Side-chain substitutions in a minibinder for an L,D-TPase domain protein

Our target is an L,D-TPase catalytic domain-containing protein from Hyphomicrobiales.

Target sequence: MTLAAVTAAHAEIVVRVDKSAQRMHVLVDGEVRHKFVVSTGLAGGPPTGRFKPQRLERKWHSRLYNMAPMPYSIFFHGHFAIHGTNAVRKLGQRASHGCVRLHPNNAAKLFDLVKTRGMANTRIIIEPVTRAADLAPRPKVEAKAEGATSETAEVQISDVKAE

Starting binder sequence: NMTLEEKLKKIKMHIEDIDYATEVLGDVRRAIKMVGYADPDEIDMANIAIEFIKKNADEIEKLLQ

Backbone model:
């Protein structure tokens, strides 16, 4: 029995992140347990791929982003993590510097599930962005389009730095 | 006053921080390449990452003295 086949057939937790939809599905024993709204990176992070949790930190702070709190952090690839955020108004759209953000309550649920069932029984799957429109700049026909300047969204530097 | 072990541990942390900031820059580069220009938020991300790299490199330099 190959490790890959056993792992796929017996993984208790599968976390699928759809960067195009800004959604996460958490499957437990093959059945969808949770559907969460997420925010992923403005520049398309985290990297697409299949990962396992590497480290759990119930409380963490980002040194890169001015000690921004990262509650219920599940690190899965270097410093990339799934974690809670107080910037809940941005969930559902790309807004982070590359981490996967959740509502704090949802981050707590996932964190406790992974902690209880074990990191070795957890797979994290980051799906590719499959639609070119999802990677295209937001309509910023800004300075180039005469009548569309009112559509320019404000820069949310503080919200982005919260991570 | 810091021991060699303490210095090496701090250097490792600074290297790890530089590695993370470098990944952020890579993400920004790929996003710019995909769409053909830089969004102001992406430029801000890159500038923050660059300054963080400089800060951590300076700390490593101090620890090696």
């Amino acid at each position: 029995m190959t490790l890959a086949a056993v792992t796929a057939a017996h993984a208790e937790i599968v976390v699928r992140v759809d960067k195009s939809a800004q959604r996460m599905h958490v499957l437990v024993d093959g059945e969808v347990r949770h559907k969460f709204v997420v925010s992923t990176g403005l520049a398309g992070g985290p990297p697409t791929g299949r990962f396992k949790p590497q480290r759990l930190e119930r409380k963490w702070h980002s040194r890169l982003y001015n000690m921004a709190p990262m509650p219920y952090s599940i690190f899965f690839h270097g410093h990339f993590a799934i974690h809670g955020t107080n910037a809940v108004r941005k969930l559902g759209q790309r807004a982070s510097h590359g981490c996967v953000r959740l509502h704090p309550n949802n981050a707590a649920k996932l964190f406790d599930l992974v902690k209880t069932r074990g990191m070795a029984n957890t797979r994290i799957i980051i799906e590719p962005v499959t639609r070119a429109a999802d990677l295209a700049p937001r309509p910023k026909v800004e300075a180039k389009a005469e009548g569309a300047t009112s559509e320019t969204a404000e820069v949310q530097i503080s919200d982005v730095k919260a991570e | 006053n810091m021991t060699l072990e303490e210095k090496l541990k701090k250097i490792k942390m600074h290297i790890e921080d530089i590695d993370y900031a470098t990944e952020v820059l890579g993400d920004v580069r790929r996003a710019i390449k995909m769409v053909g220009y830089a969004d102001p938020d992406e430029i801000d991300m890159a500038n923050i990452a660059i300054e963080f790299i400089k800060k951590n490199a300076d700390e490593i330099e101090k620890l090696l003295q």

Every structure and binding effect here comes from a model, and none is an experimental measurement.

1. We begin with V35N and F52L, and this mutant is predicted to bind more weakly than the start. A valine in the binder's first helix turns polar, and its second helix gives up an aromatic ring. Neither design can be placed reliably on the target, so contacts cannot tell us why. The start remains the running best.

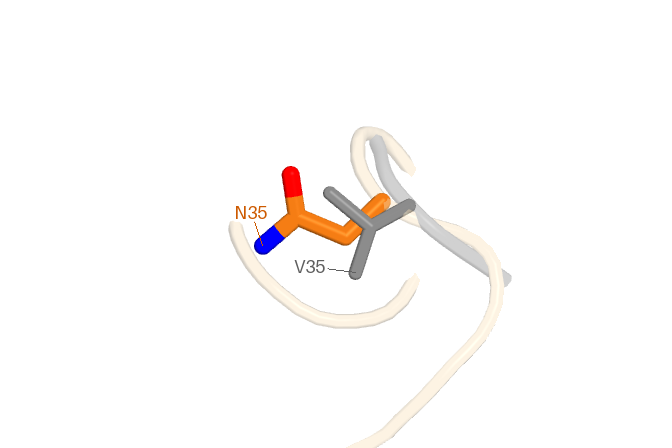
V35N, with the old binder overlaid on the new pose, showing the old side chain in gray and the new in orange, while target residues, otherwise blue, are too distant to appear. These views use one predicted model apiece and draw its polar contacts as dashes; the text counts only contacts that most of the models share.

2. With V24I in the first helix and I48E in the second, predicted affinity is higher. The binder now settles into a definite position, where Glu48 hydrogen-bonds to the target's His97 and Ile24 just brushes the target's Leu64, Tyr65 and His97. A polar partner for that histidine plausibly helps, though we cannot separate the two substitutions. We carry both forward.

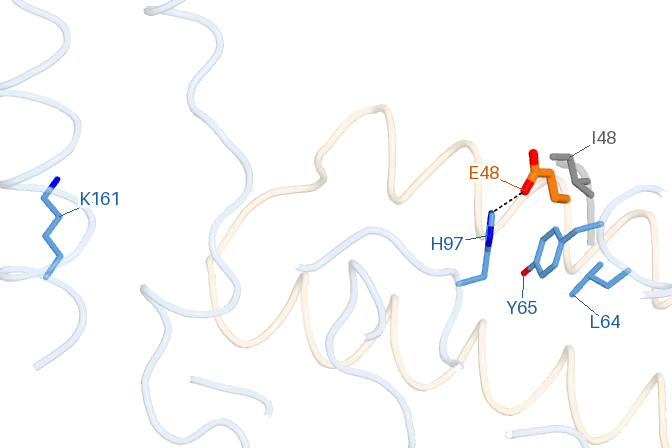
I48E beside the target's Leu64, Tyr65 and His97.

3. Next come M45L and F52I, both in the second helix, and the mutant is predicted to bind far more tightly. Met45 lies against the target's Leu42 and His97, whereas Leu45 keeps only His97. At binder position 52, the target partners change from Arg63 and Leu64 to Leu64 and Tyr65. The first helix gains too: Asp17 now rests on Leu64, and Tyr20 both packs against Tyr65 and hydrogen-bonds to it. Perhaps the more compact, branched side chains let both helices seat better. This becomes the running best.

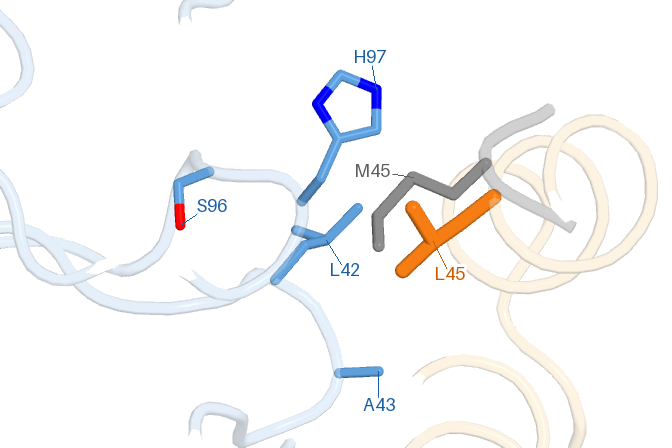
M45L with the target's Leu42, Ala43, Ser96 and His97.

4. Y20G and D27H, both in the first helix, give far lower predicted affinity. In the running best, Tyr20 nestles among the target's Leu64, Tyr65, His79 and Phe80, while Asp27 touches the target's Ala43. The mutant has no dependable placement. Glycine removes the ring and its hydrogen bond and tends to loosen helices, which makes it the likelier culprit.

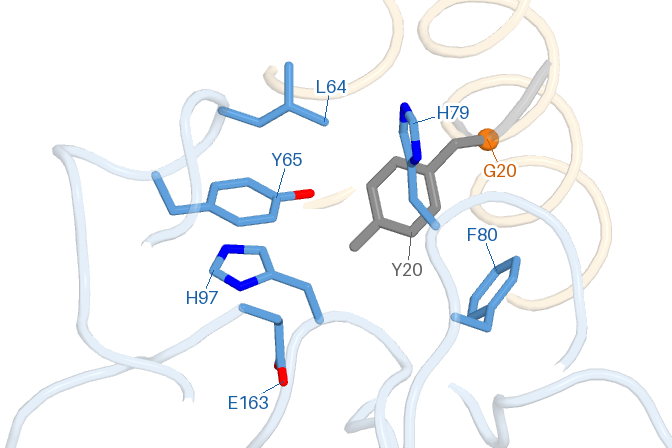
Y20G, overlaid on the earlier pose, among the target's Leu64, Tyr65, His79 and Phe80.

5. Now take D17Q with I24N: this mutant is predicted to bind much more weakly, and its position is uncertain. The binder's Asp17 forms a salt bridge with the target's Arg63 and a hydrogen bond to its His79, and in the running best Ile24 leans on the target's His97. Glutamine gives up the charge and asparagine the hydrophobic surface, so either loss could matter.

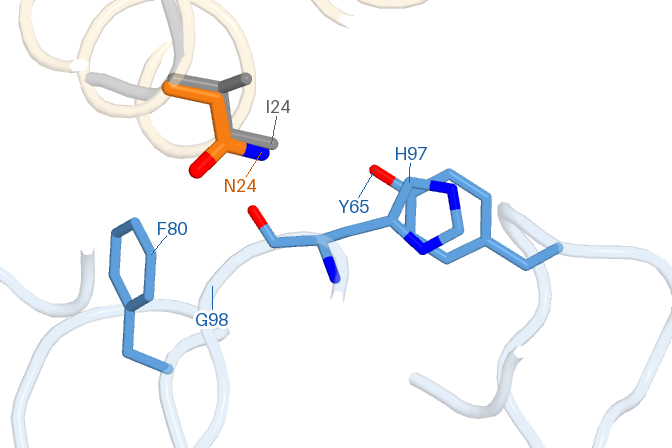
I24N, overlaid on the earlier pose, near the target's Tyr65, Phe80 and His97.

6. For E16H with I52Q, predicted affinity is far lower, and no clear binding arrangement emerges. Glu16, in the first helix, only grazes the target's His79, whereas Ile52 sits against the target's Leu64 and Tyr65. Suspicion therefore falls mainly on putting a polar amide against that hydrophobic pair.

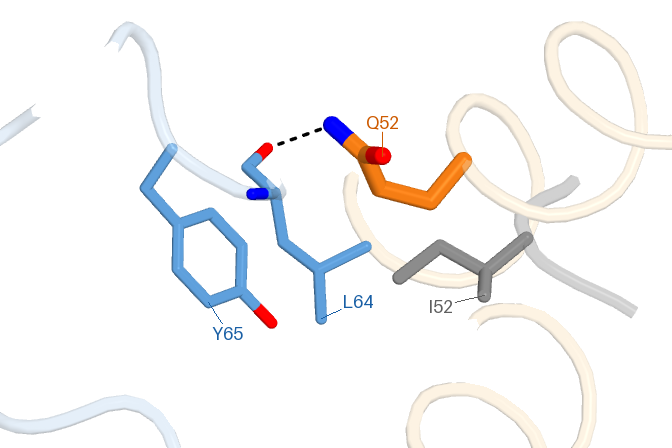
I52Q with the target's Leu64 and Tyr65.

7. The mutant carrying V35M and D41Y is predicted to bind far more weakly. The binder's Val35 fits against the target's Leu135 and Ala136, while Asp41, in the second helix, scarcely reaches the target's Leu42. Both replacements are larger and might crowd the interface, but without a trustworthy structure for the mutant that remains a guess.

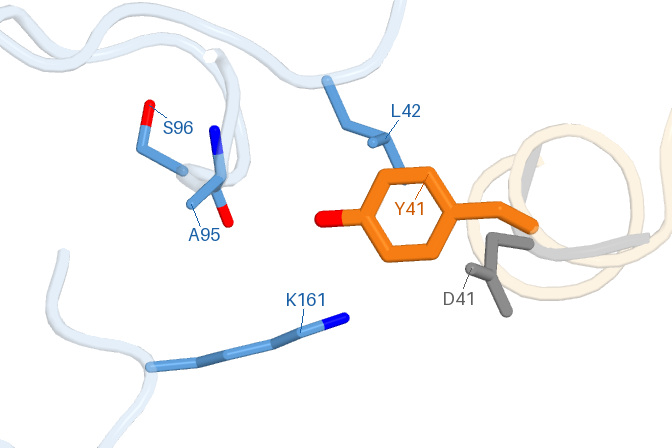
D41Y, overlaid on the earlier pose, near the target's Leu42, Ala95 and Ser96.

8. Pair Y20A with V35M, and predicted affinity is again much lower, with no settled placement. Alanine suits a helix, yet its methyl group cannot fill the space tyrosine occupies by the target's Tyr65 and Phe80. That suggests the ring itself matters, although the accompanying methionine clouds the comparison.

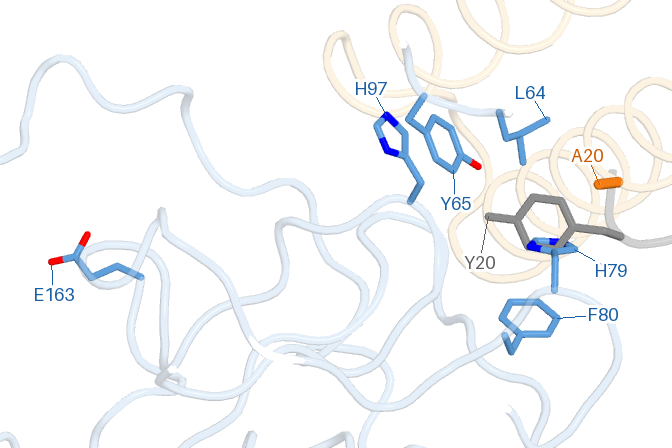
Y20A among the target's Leu64, Tyr65, His79 and Phe80.

9. D17Q returns, now with D41S, and the mutant is predicted to bind far more weakly. The model cannot say where it sits. Since the binder's Asp41 makes so little contact, the simplest reading is that neutral glutamine cannot replace aspartate opposite the target's positively charged Arg63. Still, Asp41 could matter within the binder's own fold.

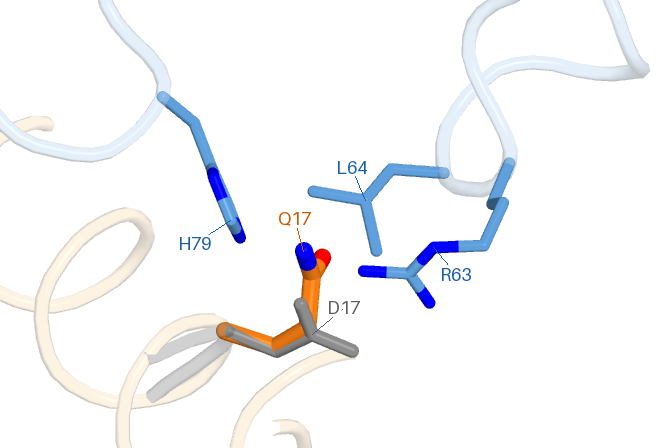
D17Q, overlaid on the earlier pose, facing the target's Arg63, Leu64 and His79.

10. D17L and D27L turn two first-helix aspartates into leucines, and predicted affinity is far lower. The binder loses its defined position. Leucines could in principle still lie against the target's Leu64 and Ala43, but Leu17 offers neither a charge for the target's Arg63 nor a hydrogen bond for its His79, which probably contributes.

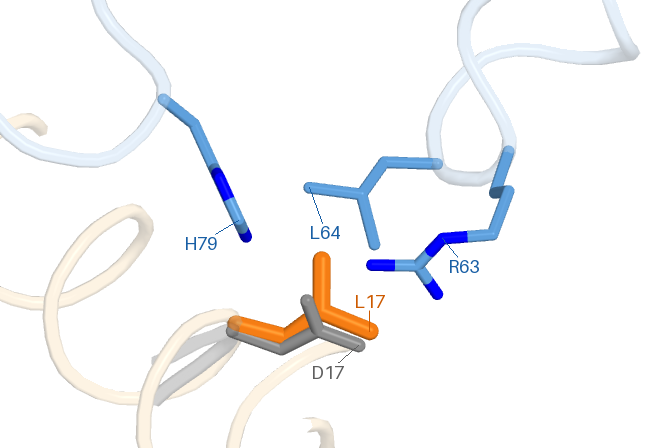
D17L, overlaid on the earlier pose, by the target's Arg63, Leu64 and His79.

11. With V35S and I52V, the binder is predicted to bind much more weakly and has no convincing placement. Serine presents a small polar group where valine meets the target's Leu135 and Ala136. Valine at binder position 52 stays hydrophobic but has one carbon fewer for the target's Leu64 and Tyr65. Thinning both patches at once may be too much.

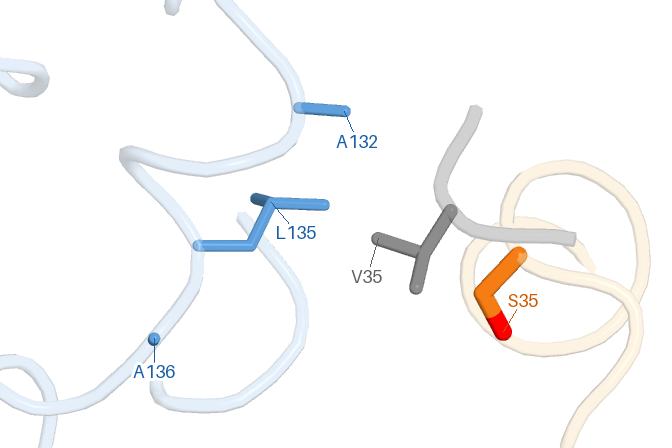
V35S with the target's Ala132, Leu135 and Ala136.

12. Predicted affinity is far lower for Y20S with I24A, and the model finds no firm position. These binder residues lie one helical turn apart and together cover target side chains including Tyr65, Phe80 and His97. Shortening both probably hollows out that stretch of the interface.

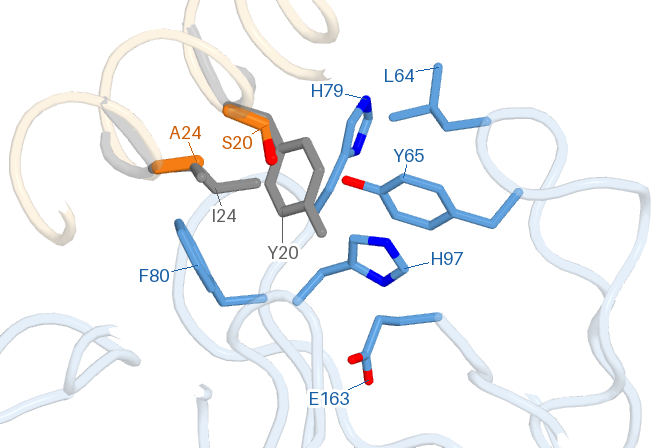
Y20S and I24A, overlaid on the earlier pose, near the target's Tyr65, His79, Phe80 and His97.

13. D39E, in the loop between the helices, comes with I52S, and the mutant is predicted to bind far more weakly. Its placement is unresolved. Asp39 rests on the target's Pro137, and glutamate keeps the charge while adding length. Serine is the more drastic change, and likely leaves the target's Leu64 and Tyr65 poorly covered.

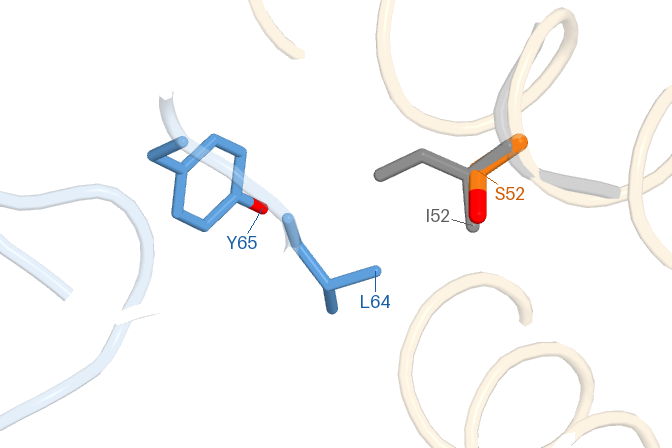
I52S, overlaid on the earlier pose, beside the target's Leu64 and Tyr65.

14. Y20E and V35K introduce two charges, and predicted affinity is much lower. Here we can see the binder shift. Glu20 still touches the target's Leu64 and His79 but loses Tyr65 and Phe80, and Lys35 finds no lasting partner. The binder's Glu16 gains a salt bridge to the target's Arg63, and both it and the binder's Glu23 form new hydrogen bonds with His79. Meanwhile, the binder's Asp17 and Glu23 lose their hydrogen bonds to the target's His79 and His77, respectively, and its Val28 leaves the target's Ala43. The new polar contacts apparently cannot repay those losses.

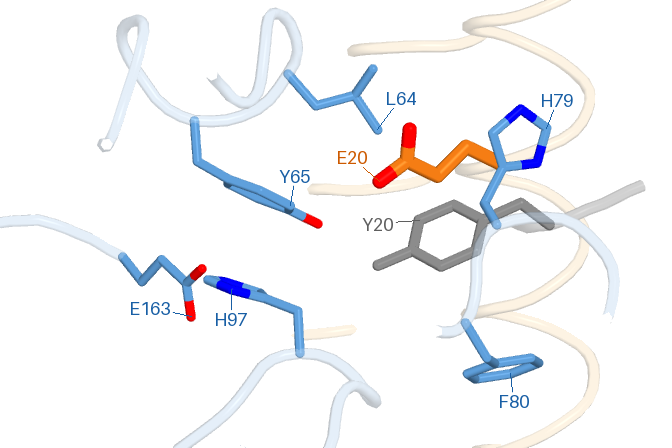
Y20E among the target's Leu64, Tyr65, His79 and Phe80.

15. The D17S and L45R mutant is predicted to bind far more weakly, with no reliable placement. Serine cannot keep the salt bridge to the target's Arg63, and arginine brings a long, charged side chain to where leucine meets the target's His97. Either could be responsible, and the third mutant remains the running best.

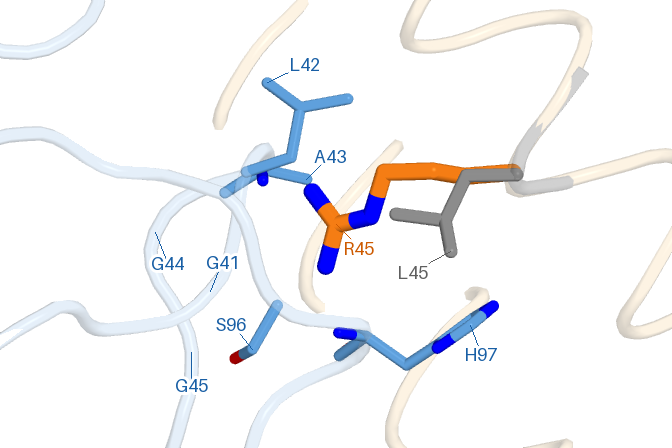
L45R, overlaid on the earlier pose, near the target's Leu42, Ala43 and His97.

16. D27Q and E48Q replace two acids with amides, and this mutant is predicted to bind more tightly. Gln27 keeps the contact with the target's Ala43 and also reaches Gly45 in the same loop. Gln48 hydrogen-bonds to the target's His97 as glutamate does, so that bond appears not to need a charge. The gain may come from longer reach, reduced negative charge or both. We keep both substitutions.

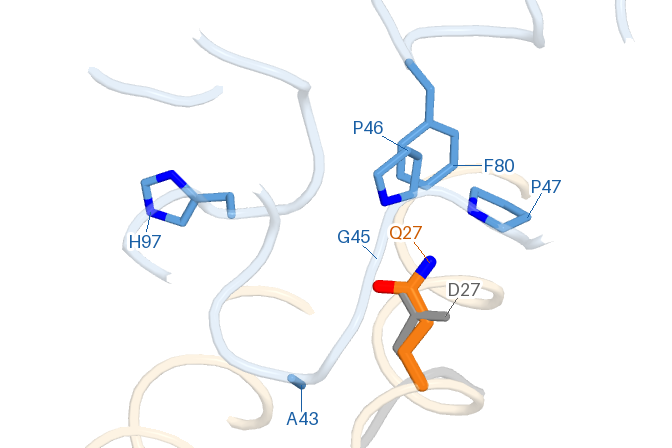
D27Q beside the target's Ala43, Gly45, Pro46 and Pro47.

That mutant is the best overall. It differs from the start by V24I, D27Q, M45L, I48Q and F52I, and its predicted affinity is far higher.

Final binder sequence: NMTLEEKLKKIKMHIEDIDYATEILGQVRRAIKMVGYADPDEIDLANQAIEIIKKNADEIEKLLQ

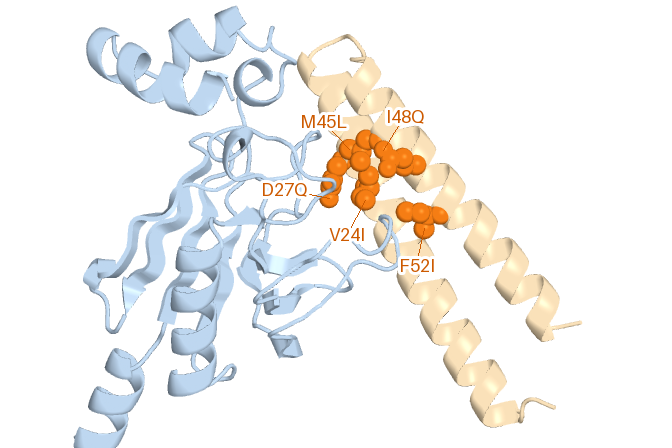
The final complex, with the target in pale blue, the binder in pale orange and side chains that differ from the start as orange spheres.

So what does this target want? Substitutions come in pairs throughout, so each single-position preference is an inference. On the binder's first helix, the predictions favor an aspartate at 17 facing the target's Arg63 and His79, and a tyrosine at 20 among its Leu64, Tyr65, His79 and Phe80. They favor branched hydrophobic side chains nearby: Ile24 and Leu45 against the target's His97, and Ile52 against its Leu64 and Tyr65. Neutral glutamines suit binder positions 27 and 48, one reaching the target's Ala43 and Gly45, the other hydrogen-bonding to its His97.

Farther along, the binder's Val35 meets the target's Leu135 and Ala136. Its neighbors extend the modelled interface, with Met34 also on Leu135, and Tyr37 and Asp39 on the target's Pro137.

The predictions disfavor designs that remove the charge at 17, strip the ring from 20, or put smaller or polar side chains at 24 and 52. They also caution against arginine at 45, and against polar or longer replacements for the valine at 35.